A protein surface that mixes greasy patches with charged groups poses a double problem: a binder has to cover the nonpolar parts without stranding any charge away from water or a partner. Mini-ribonuclease 3 from a Clostridiales bacterium presents such a surface, built mostly of helices.

The target sequence: MKEYSPLELAFLGDAIHTLFVREYVLENFNKPMNEIHRICSHYCSATHQSEVLANLTLTDDEAEIVRRARNAKAKHTAKNAEVKDYKFATAFEALIAYLSLNGKEERLQEVLHLSVK

The starting design, an 84-residue helical minibinder: DDDDDDDDEELAALAARFRALIDDVFDALAQGKSFDDIEKFLEAFEAAMRKNSKTEKARRFARLFVAALFRQLRRIRARRARRG

Co-folded model of the target and the binder:
């Protein structure tokens, strides 16, 4: 049985979310590339990911993944606000990876599209 | 010195390499490069990570990462084909 830590899941989810956002912005914004990168940075920011997660209604399975990711050990302290956003962003990315690895395609697309609103 | 540093540095190094890959894939998509070329590039990346990674966990993770990108690319390819 293969099990990934919350940080490993977040690492994978970062990649999935980033590619989704970049393709979404490229398709929906007719802008020069420097503006495309700027918009992408906003949607992928820890603050934005944290806000998206805070507004989601989670199933029991999703809530467990989010709880584990928020509680993952972080020994390097950042500023308090930054630490909270990083923990929530980590949990959002872990959720993305969880949905992808478990074939929850409709839910995954729902969450991804909410992240660009 | 810190246990977090060892795990975080390994994960950070992997994340940096994967972030660079995402940048390259996105640039290739924006330039209109063929999906076949992008997929070959992803295969080469996974092979390089397999060769350079010291642990089986890292090799498996690289394989999952590349598989996720392949799946996303297939969605982009299908969407663009319907537009053409």

Every structure and outcome here is a computed prediction, untested by experiment. Each trial changes the current lead, meaning the best design so far, and its changes carry forward only if it beats that design.

## Trial 1: Positions 15, 26 and 71

Would you expect A15I+F26W+R71I to help this binder engage the target?

Result: No, it is predicted to hinder engagement. On the binder's first helix, Trp26 keeps phenylalanine's contacts with target Arg22, Met33 and His37 but trades Leu26 for Ile36. Ile15 rests on target Phe11, as alanine did. On the third helix, Ile71 cannot make arginine's hydrogen bond to target Ser100 or its salt bridge to Glu105, one possible cost among several.

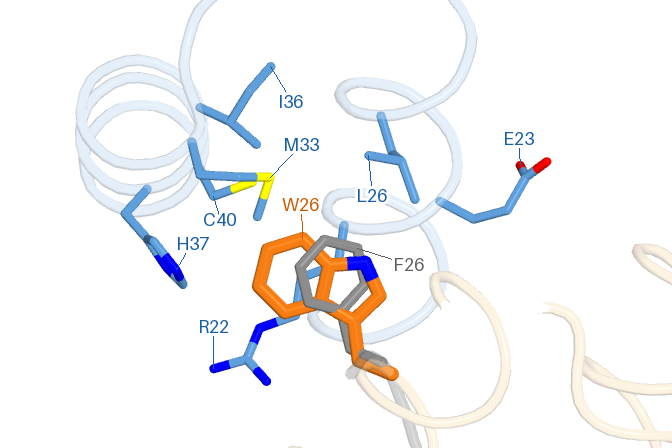
F26W near target Arg22, Leu26, Met33 and Ile36, with the old side chain gray, the new one orange and target residues blue. Throughout, dashed lines are the polar contacts of just the one model drawn; the text goes by what most predictions agree on, which may be fewer bonds.

## Trial 2: Positions 14, 79 and 83

Would L14F+R79Y+R83T compromise the binder's hold?

Result: Yes, the predicted hold weakens. In the current lead, Arg79 and Arg83 pair with target Glu23 and Glu27, while Leu14 only grazes target Phe11. Removing positive charges opposite that acidic patch may hurt, but the variant cannot be placed reliably, so its contacts are unknown.

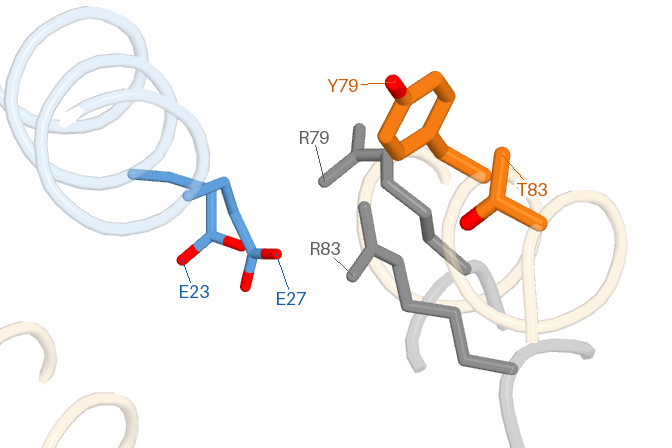
R79Y+R83T opposite target Glu23 and Glu27.

## Trial 3: Positions 26, 64 and 79

Does F26Q+L64T+R79H leave binding unchanged?

Result: Yes, predicted binding is about the same. Binder Gln26 exchanges broad aromatic packing for hydrogen bonds to target Arg22 and the Thr18 backbone. Binder Thr64 and His79 hydrogen-bond to target Tyr4 and Glu27, respectively. These bonds may offset the salt bridges lost at binder positions 19, 23, 79 and 80.

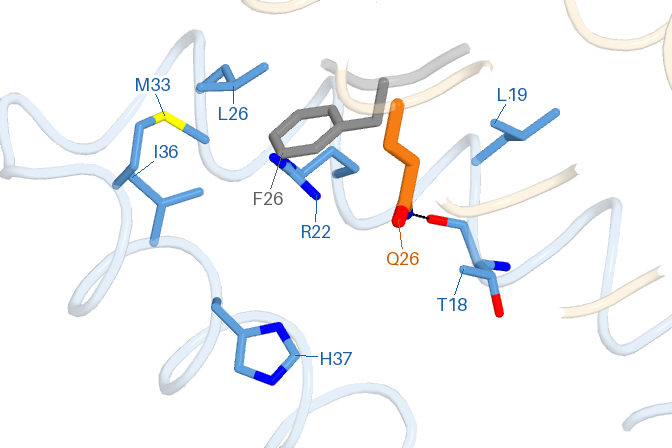
F26Q among target Thr18, Arg22, Leu26 and Met33.

## Trial 4: Positions 14, 26 and 79

How does L14S+F26Q+R79K affect recognition of the target?

Result: Modelled recognition looks essentially the same. Binder Gln26 again reaches the backbone of target Thr18, suggesting that polar bonding can stand in for the ring. Lys79 moves its salt bridge from target Glu23 to Glu27, and Ser14 finds no lasting partner.

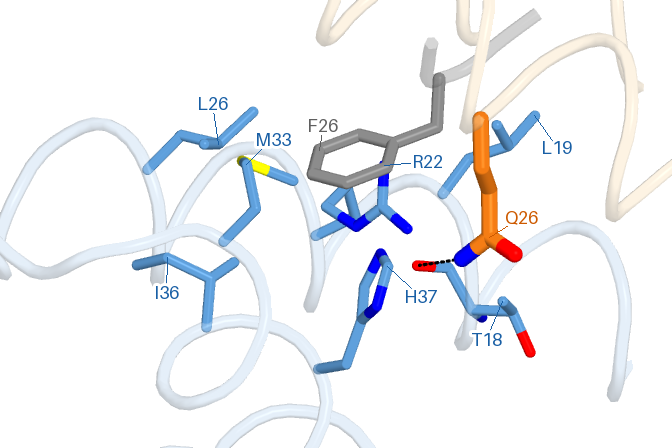
F26Q beside target Thr18, Leu19 and Arg22.

## Trial 5: Positions 26, 60 and 80

Relative to the current lead, would F26Y+R60H+R80K raise or lower binding?

Result: It is expected to lower it. The changes add a hydroxyl to the ring lying against target Leu26 and Met33, and replace arginines that bond to target Tyr4 and Glu27. No dependable bound arrangement emerges, so contacts cannot explain the decline.

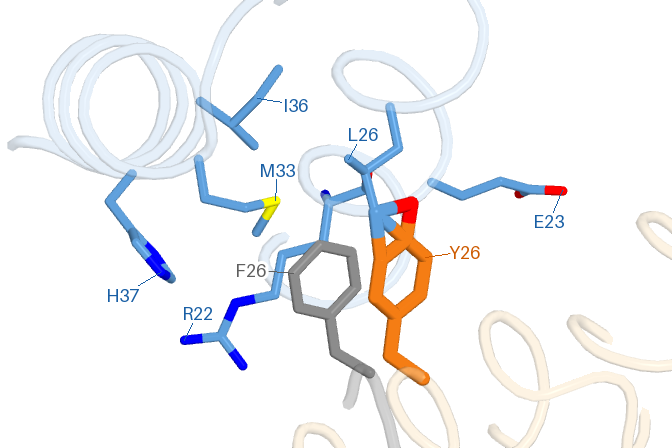
F26Y near target Arg22, Leu26, Met33 and His37.

## Trial 6: Positions 5, 71 and 83

In what direction, if any, would D5S+R71N+R83N move binding?

Result: Predicted binding stays roughly put. The asparagines give up salt bridges to target Glu105 and Glu27, while binder position 5 remains out of contact. Those bridges seem dispensable, perhaps because water competes for them, or because binder Gln72 gains a hydrogen bond to the backbone of target Ile16.

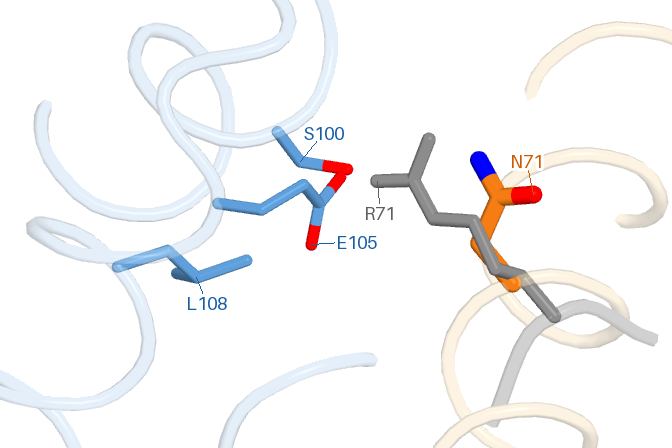
R71N beside target Ser100, Glu105 and Leu108.

## Trial 7: Positions 12, 22 and 61

Should A12R+I22V+F61M help the binder engage?

Result: Yes, predicted engagement improves, and this becomes the current lead. Binder Val22 keeps isoleucine's contacts with target Ala15 and Thr18 and adds Leu19. Met61 stays on target Tyr4 and Glu8 but leaves Phe11 and Leu12. Smaller side chains may let the helices settle better, even though Arg12 approaches the similarly charged target Lys75.

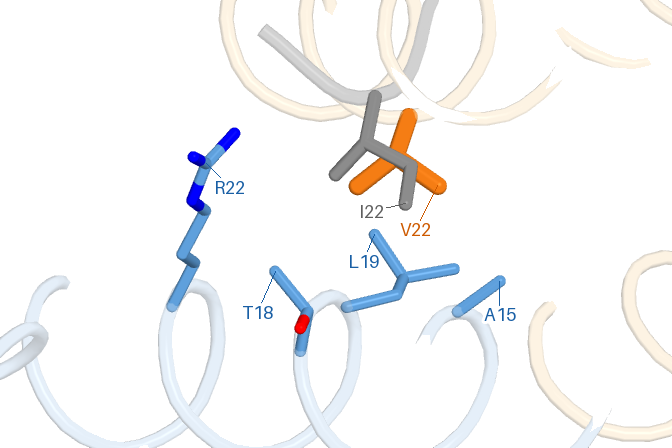
I22V against target Ala15, Thr18 and Leu19.

## Trial 8: Positions 8, 19 and 72

Is D8L+R19K+Q72A likely to loosen the binder's hold?

Result: No, the predicted hold tightens greatly, and all three changes carry forward. Where binder Asp8 merely brushed target Lys75, Leu8 lies against target Leu7, Glu8 and Phe11, a largely greasy patch suited to leucine. Binder Arg19 had no stable partner in the previous lead, but Lys19 runs along target Ala15 and Thr18 and pairs with Asp14. Ala72 gives up glutamine's contact with target Ile16.

The whole binder also shifts, bringing its Leu11 onto target Tyr4 and its Arg12 onto target Phe11. The gain may reflect this new seating as much as any single side chain.

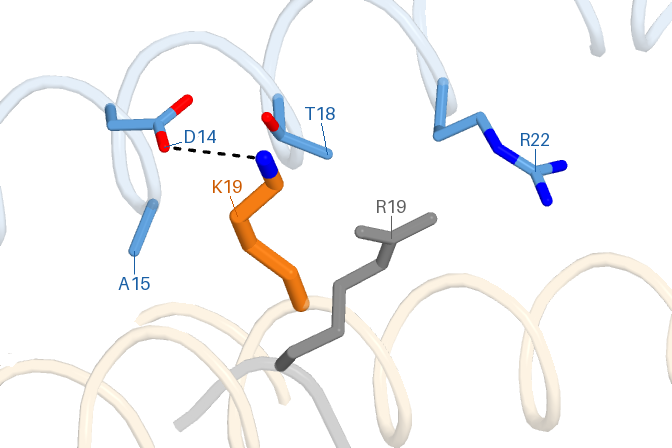
R19K beside target Asp14, Ala15 and Thr18.

## Trial 9: Positions 3, 68 and 76

Does binding stay the same with D3E+A68K+I76T?

Result: No, computed binding goes up, giving a new current lead. Binder Ala68 hardly reached the target. Lys68 lays its hydrocarbon stem on target Ile16 and bonds with Ser100 and Glu105, a plausible source of the gain. Thr76 loses most of isoleucine's packing against target Glu23 and Glu27, and binder Glu3 stays out of contact.

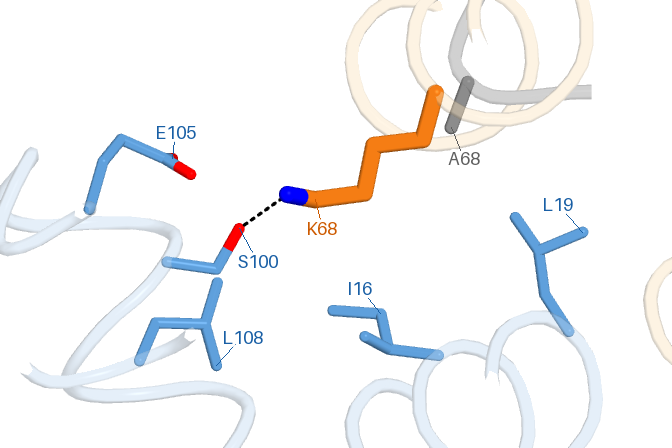
A68K near target Ile16, Ser100 and Glu105.

## Trial 10: Positions 8, 15 and 64

What does L8H+A15Y+L64Q do to recognition?

Result: Predicted recognition suffers badly. More polar residues replace the binder leucines covering target Leu7, Phe11 and Leu101, and a bulky tyrosine replaces the alanine against target Phe11. Lost nonpolar contact and crowding are both plausible, but the variant has no trustworthy placement to check them against.

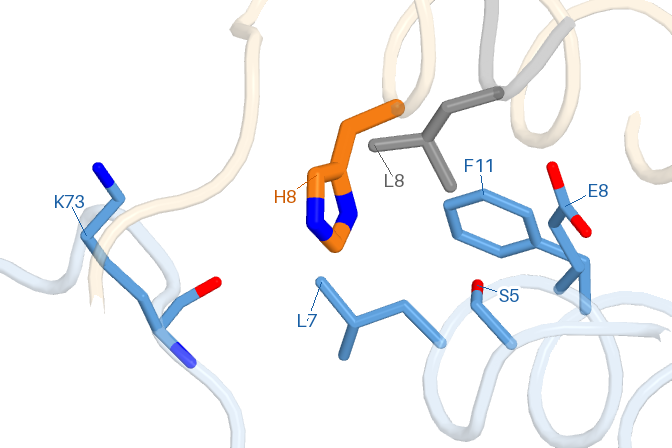
L8H near target Leu7, Glu8 and Phe11, with the variant laid onto the earlier design's pose.

## Trial 11: Positions 8, 12 and 65

Would L8R+R12K+F65K strengthen or weaken binding compared with the current lead?

Result: It is predicted to weaken it sharply. In the current lead, Leu8 and Arg12 share target Phe11, and Phe65 covers target Ala15, Ile16 and Leu19. Burying new charges at positions 8 and 65 would probably be costly, although the variant's bound geometry is too uncertain to show this.

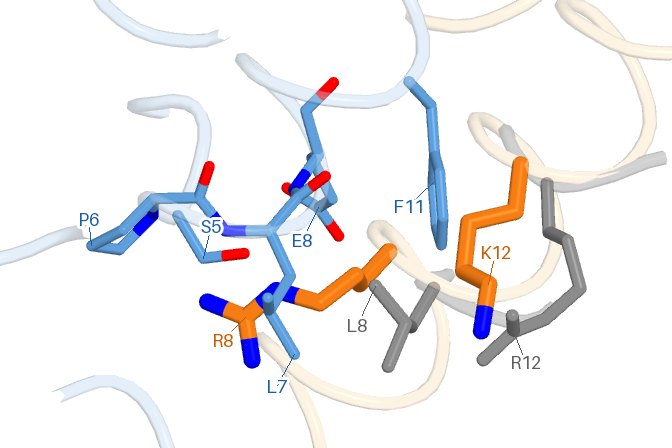
L8R+R12K near target Leu7, Glu8 and Phe11, overlaid on the earlier design's pose.

## Trial 12: Positions 7, 57 and 68

Which way, if at all, would D7Y+K57E+K68R shift binding?

Result: Downward, in the prediction. Binder Lys57 ties together target Glu8 and the backbone of Glu3. Glu57 loses those links, and a new salt bridge to target Lys2 apparently does not compensate. Arg68 keeps lysine's contacts and Tyr7 adds hydrogen bonds to target Lys2 and Glu8, so the charge reversal is the likeliest culprit.

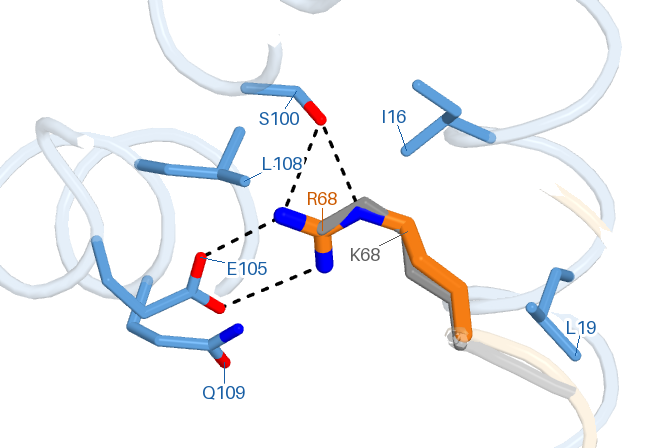
K68R beside target Ile16, Ser100 and Glu105.

## Trial 13: Positions 19, 57 and 61

Would you expect K19S+K57Y+M61I to aid engagement?

Result: No, modelled engagement is far poorer. Binder Ser19 loses lysine's packing and its salt bridge to target Asp14. Tyr57 touches target Met1 and Tyr4 but abandons the polar links around Glu8. Ile61 retains methionine's contacts, which points toward the missing lysines.

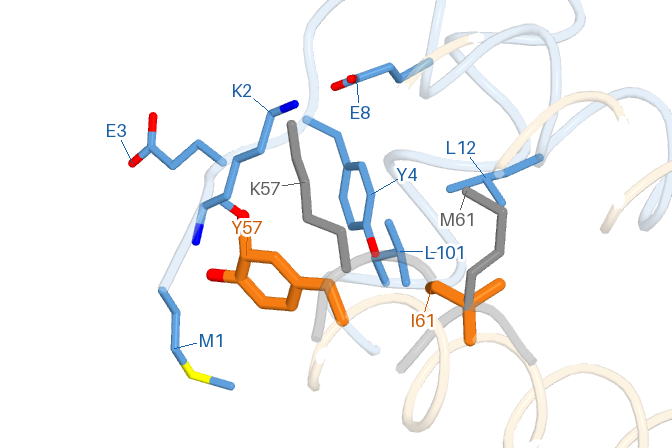
K57Y+M61I among target Met1, Tyr4, Glu8 and Leu12.

## Trial 14: Positions 60, 65 and 70

Would R60H+F65L+F70R compromise the grip on the target?

Result: No, the grip is predicted to tighten, and this becomes the current lead. Binder His60 hydrogen-bonds to target Tyr4, where arginine only leaned. Leu65 stays nonpolar and keeps target Ala15, exchanging Ile16 and Leu19 for Leu12, while binder Phe18 takes up Leu19. Arg70 has no steady partner. A better core fit may outweigh the salt bridges lost to target Glu105 and Glu27.

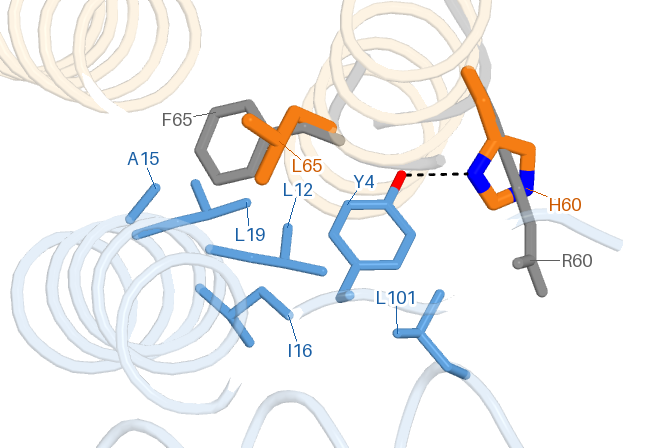
F65L+R60H near target Tyr4, Leu12, Ala15 and Leu19.

## Trial 15: Positions 8, 57 and 65

Does L8D+K57N+L65T leave binding where it is?

Result: No, predicted binding goes down. Binder Asp8 keeps target Leu7 but loses Glu8 and Phe11. Asn57 reduces lysine's network to a hydrogen bond with target Glu8, and Thr65 brings a hydroxyl to the nonpolar target Phe11 and Ala15. Each could contribute.

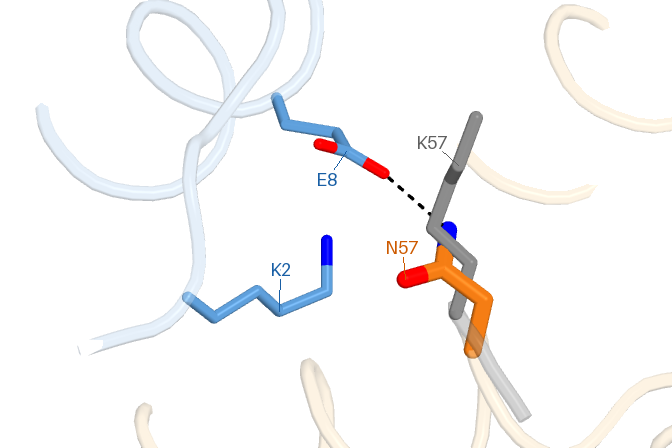
K57N near target Lys2 and Glu8, with the old binder laid onto the new pose.

## Trial 16: Positions 9, 50 and 60

What effect does E9A+R50Q+H60R have on recognition?

Result: Computed recognition is essentially the same. Binder positions 9 and 50 lie outside the interface before and after. Arg60 exchanges the hydrogen bond to target Tyr4 for contact with Met1, suggesting that histidine was not the main source of the gain in trial 14.

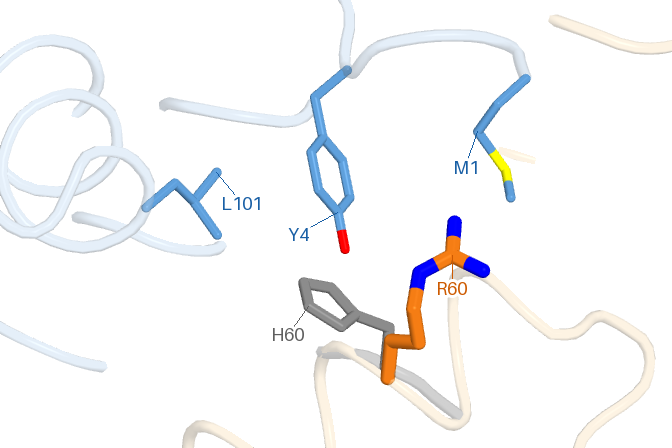
H60R beside target Met1, Tyr4 and Leu101.

## Trial 17: Positions 60, 61 and 68

Against the current lead, would H60E+M61I+K68L raise or lower binding?

Result: Neither; it is expected to stay about level. Binder Ile61 still covers target Tyr4 and Leu12, and Leu68 keeps target Ile16 without the bond to Ser100. Preserving this packing may be enough, even with Glu60 near the negative target Glu3.

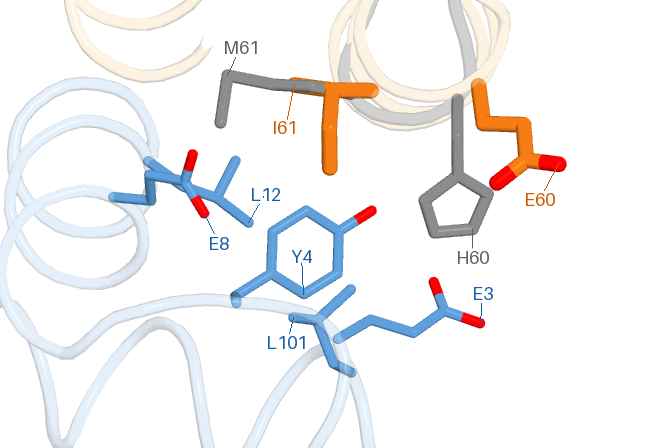
M61I+H60E near target Glu3, Tyr4 and Leu12.

## Trial 18: Positions 2, 60 and 61

Where, if anywhere, would D2A+H60R+M61A move binding?

Result: Predicted binding holds about steady. Even alanine at binder position 61 reaches target Tyr4 and Leu12, while Arg60 only skims the surface and Ala2 stays clear. A new salt bridge from binder Asp4 to target Lys2 may help balance any loss.

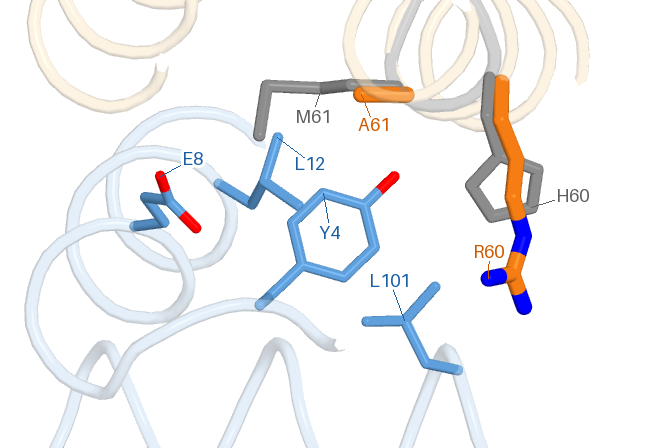
M61A+H60R beside target Tyr4, Leu12 and Leu101.

## What this target wants

The best design comes from trial 14 and is predicted to bind far better than the start. It combines A12R+I22V+F61M, D8L+R19K+Q72A, D3E+A68K+I76T and R60H+F65L+F70R.

Its sequence: DDEDDDDLEELRALAARFKALVDDVFDALAQGKSFDDIEKFLEAFEAAMRKNSKTEKARHMARLLVAKLRRALRRTRARRARRG

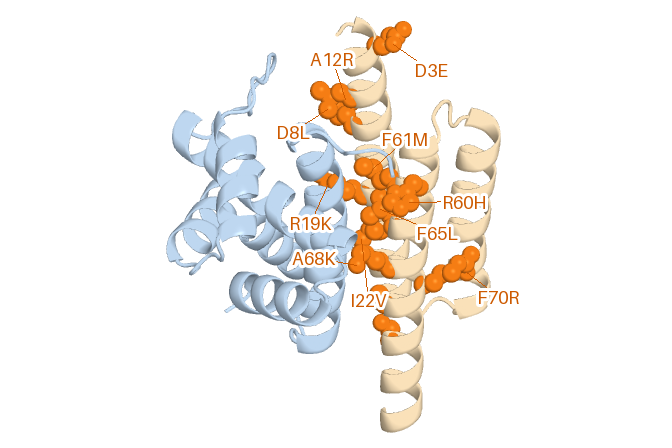
The final complex, with the target pale blue, the binder pale orange and side chains that differ from the start as orange spheres.

Because the changes come in groups, individual preferences are inferences. The predictions favor two binder helices covering the target's nonpolar stripe of Leu7, Phe11, Leu12, Ala15 and Leu19. On the binder, that means leucine at 8, a small residue at 15, a compact nonpolar one at 22 and a hydrophobic one such as leucine at 65, supported by Phe18 and Leu69.

Along the edges, they favor lysines that both pack and pair: binder Lys19 with target Asp14, and binder Lys57 with target Glu8 and the neighbouring loop. Binder position 68 seems to need enough length to reach target Ile16, with charge optional. Binder Asp23 and Asp27 meet target Arg22, and arginines at 75, 79 and 83 face target Glu23 and Glu27, though not every such bridge appears necessary. Binder positions 60 and 61 are tolerant, and in the early designs position 26 accepts glutamine as well as phenylalanine.

The predictions argue against polar or charged residues at binder positions 8 and 65, against replacing Lys57 or shortening Lys19, and, more tentatively, against enlarging Ala15 or Phe26.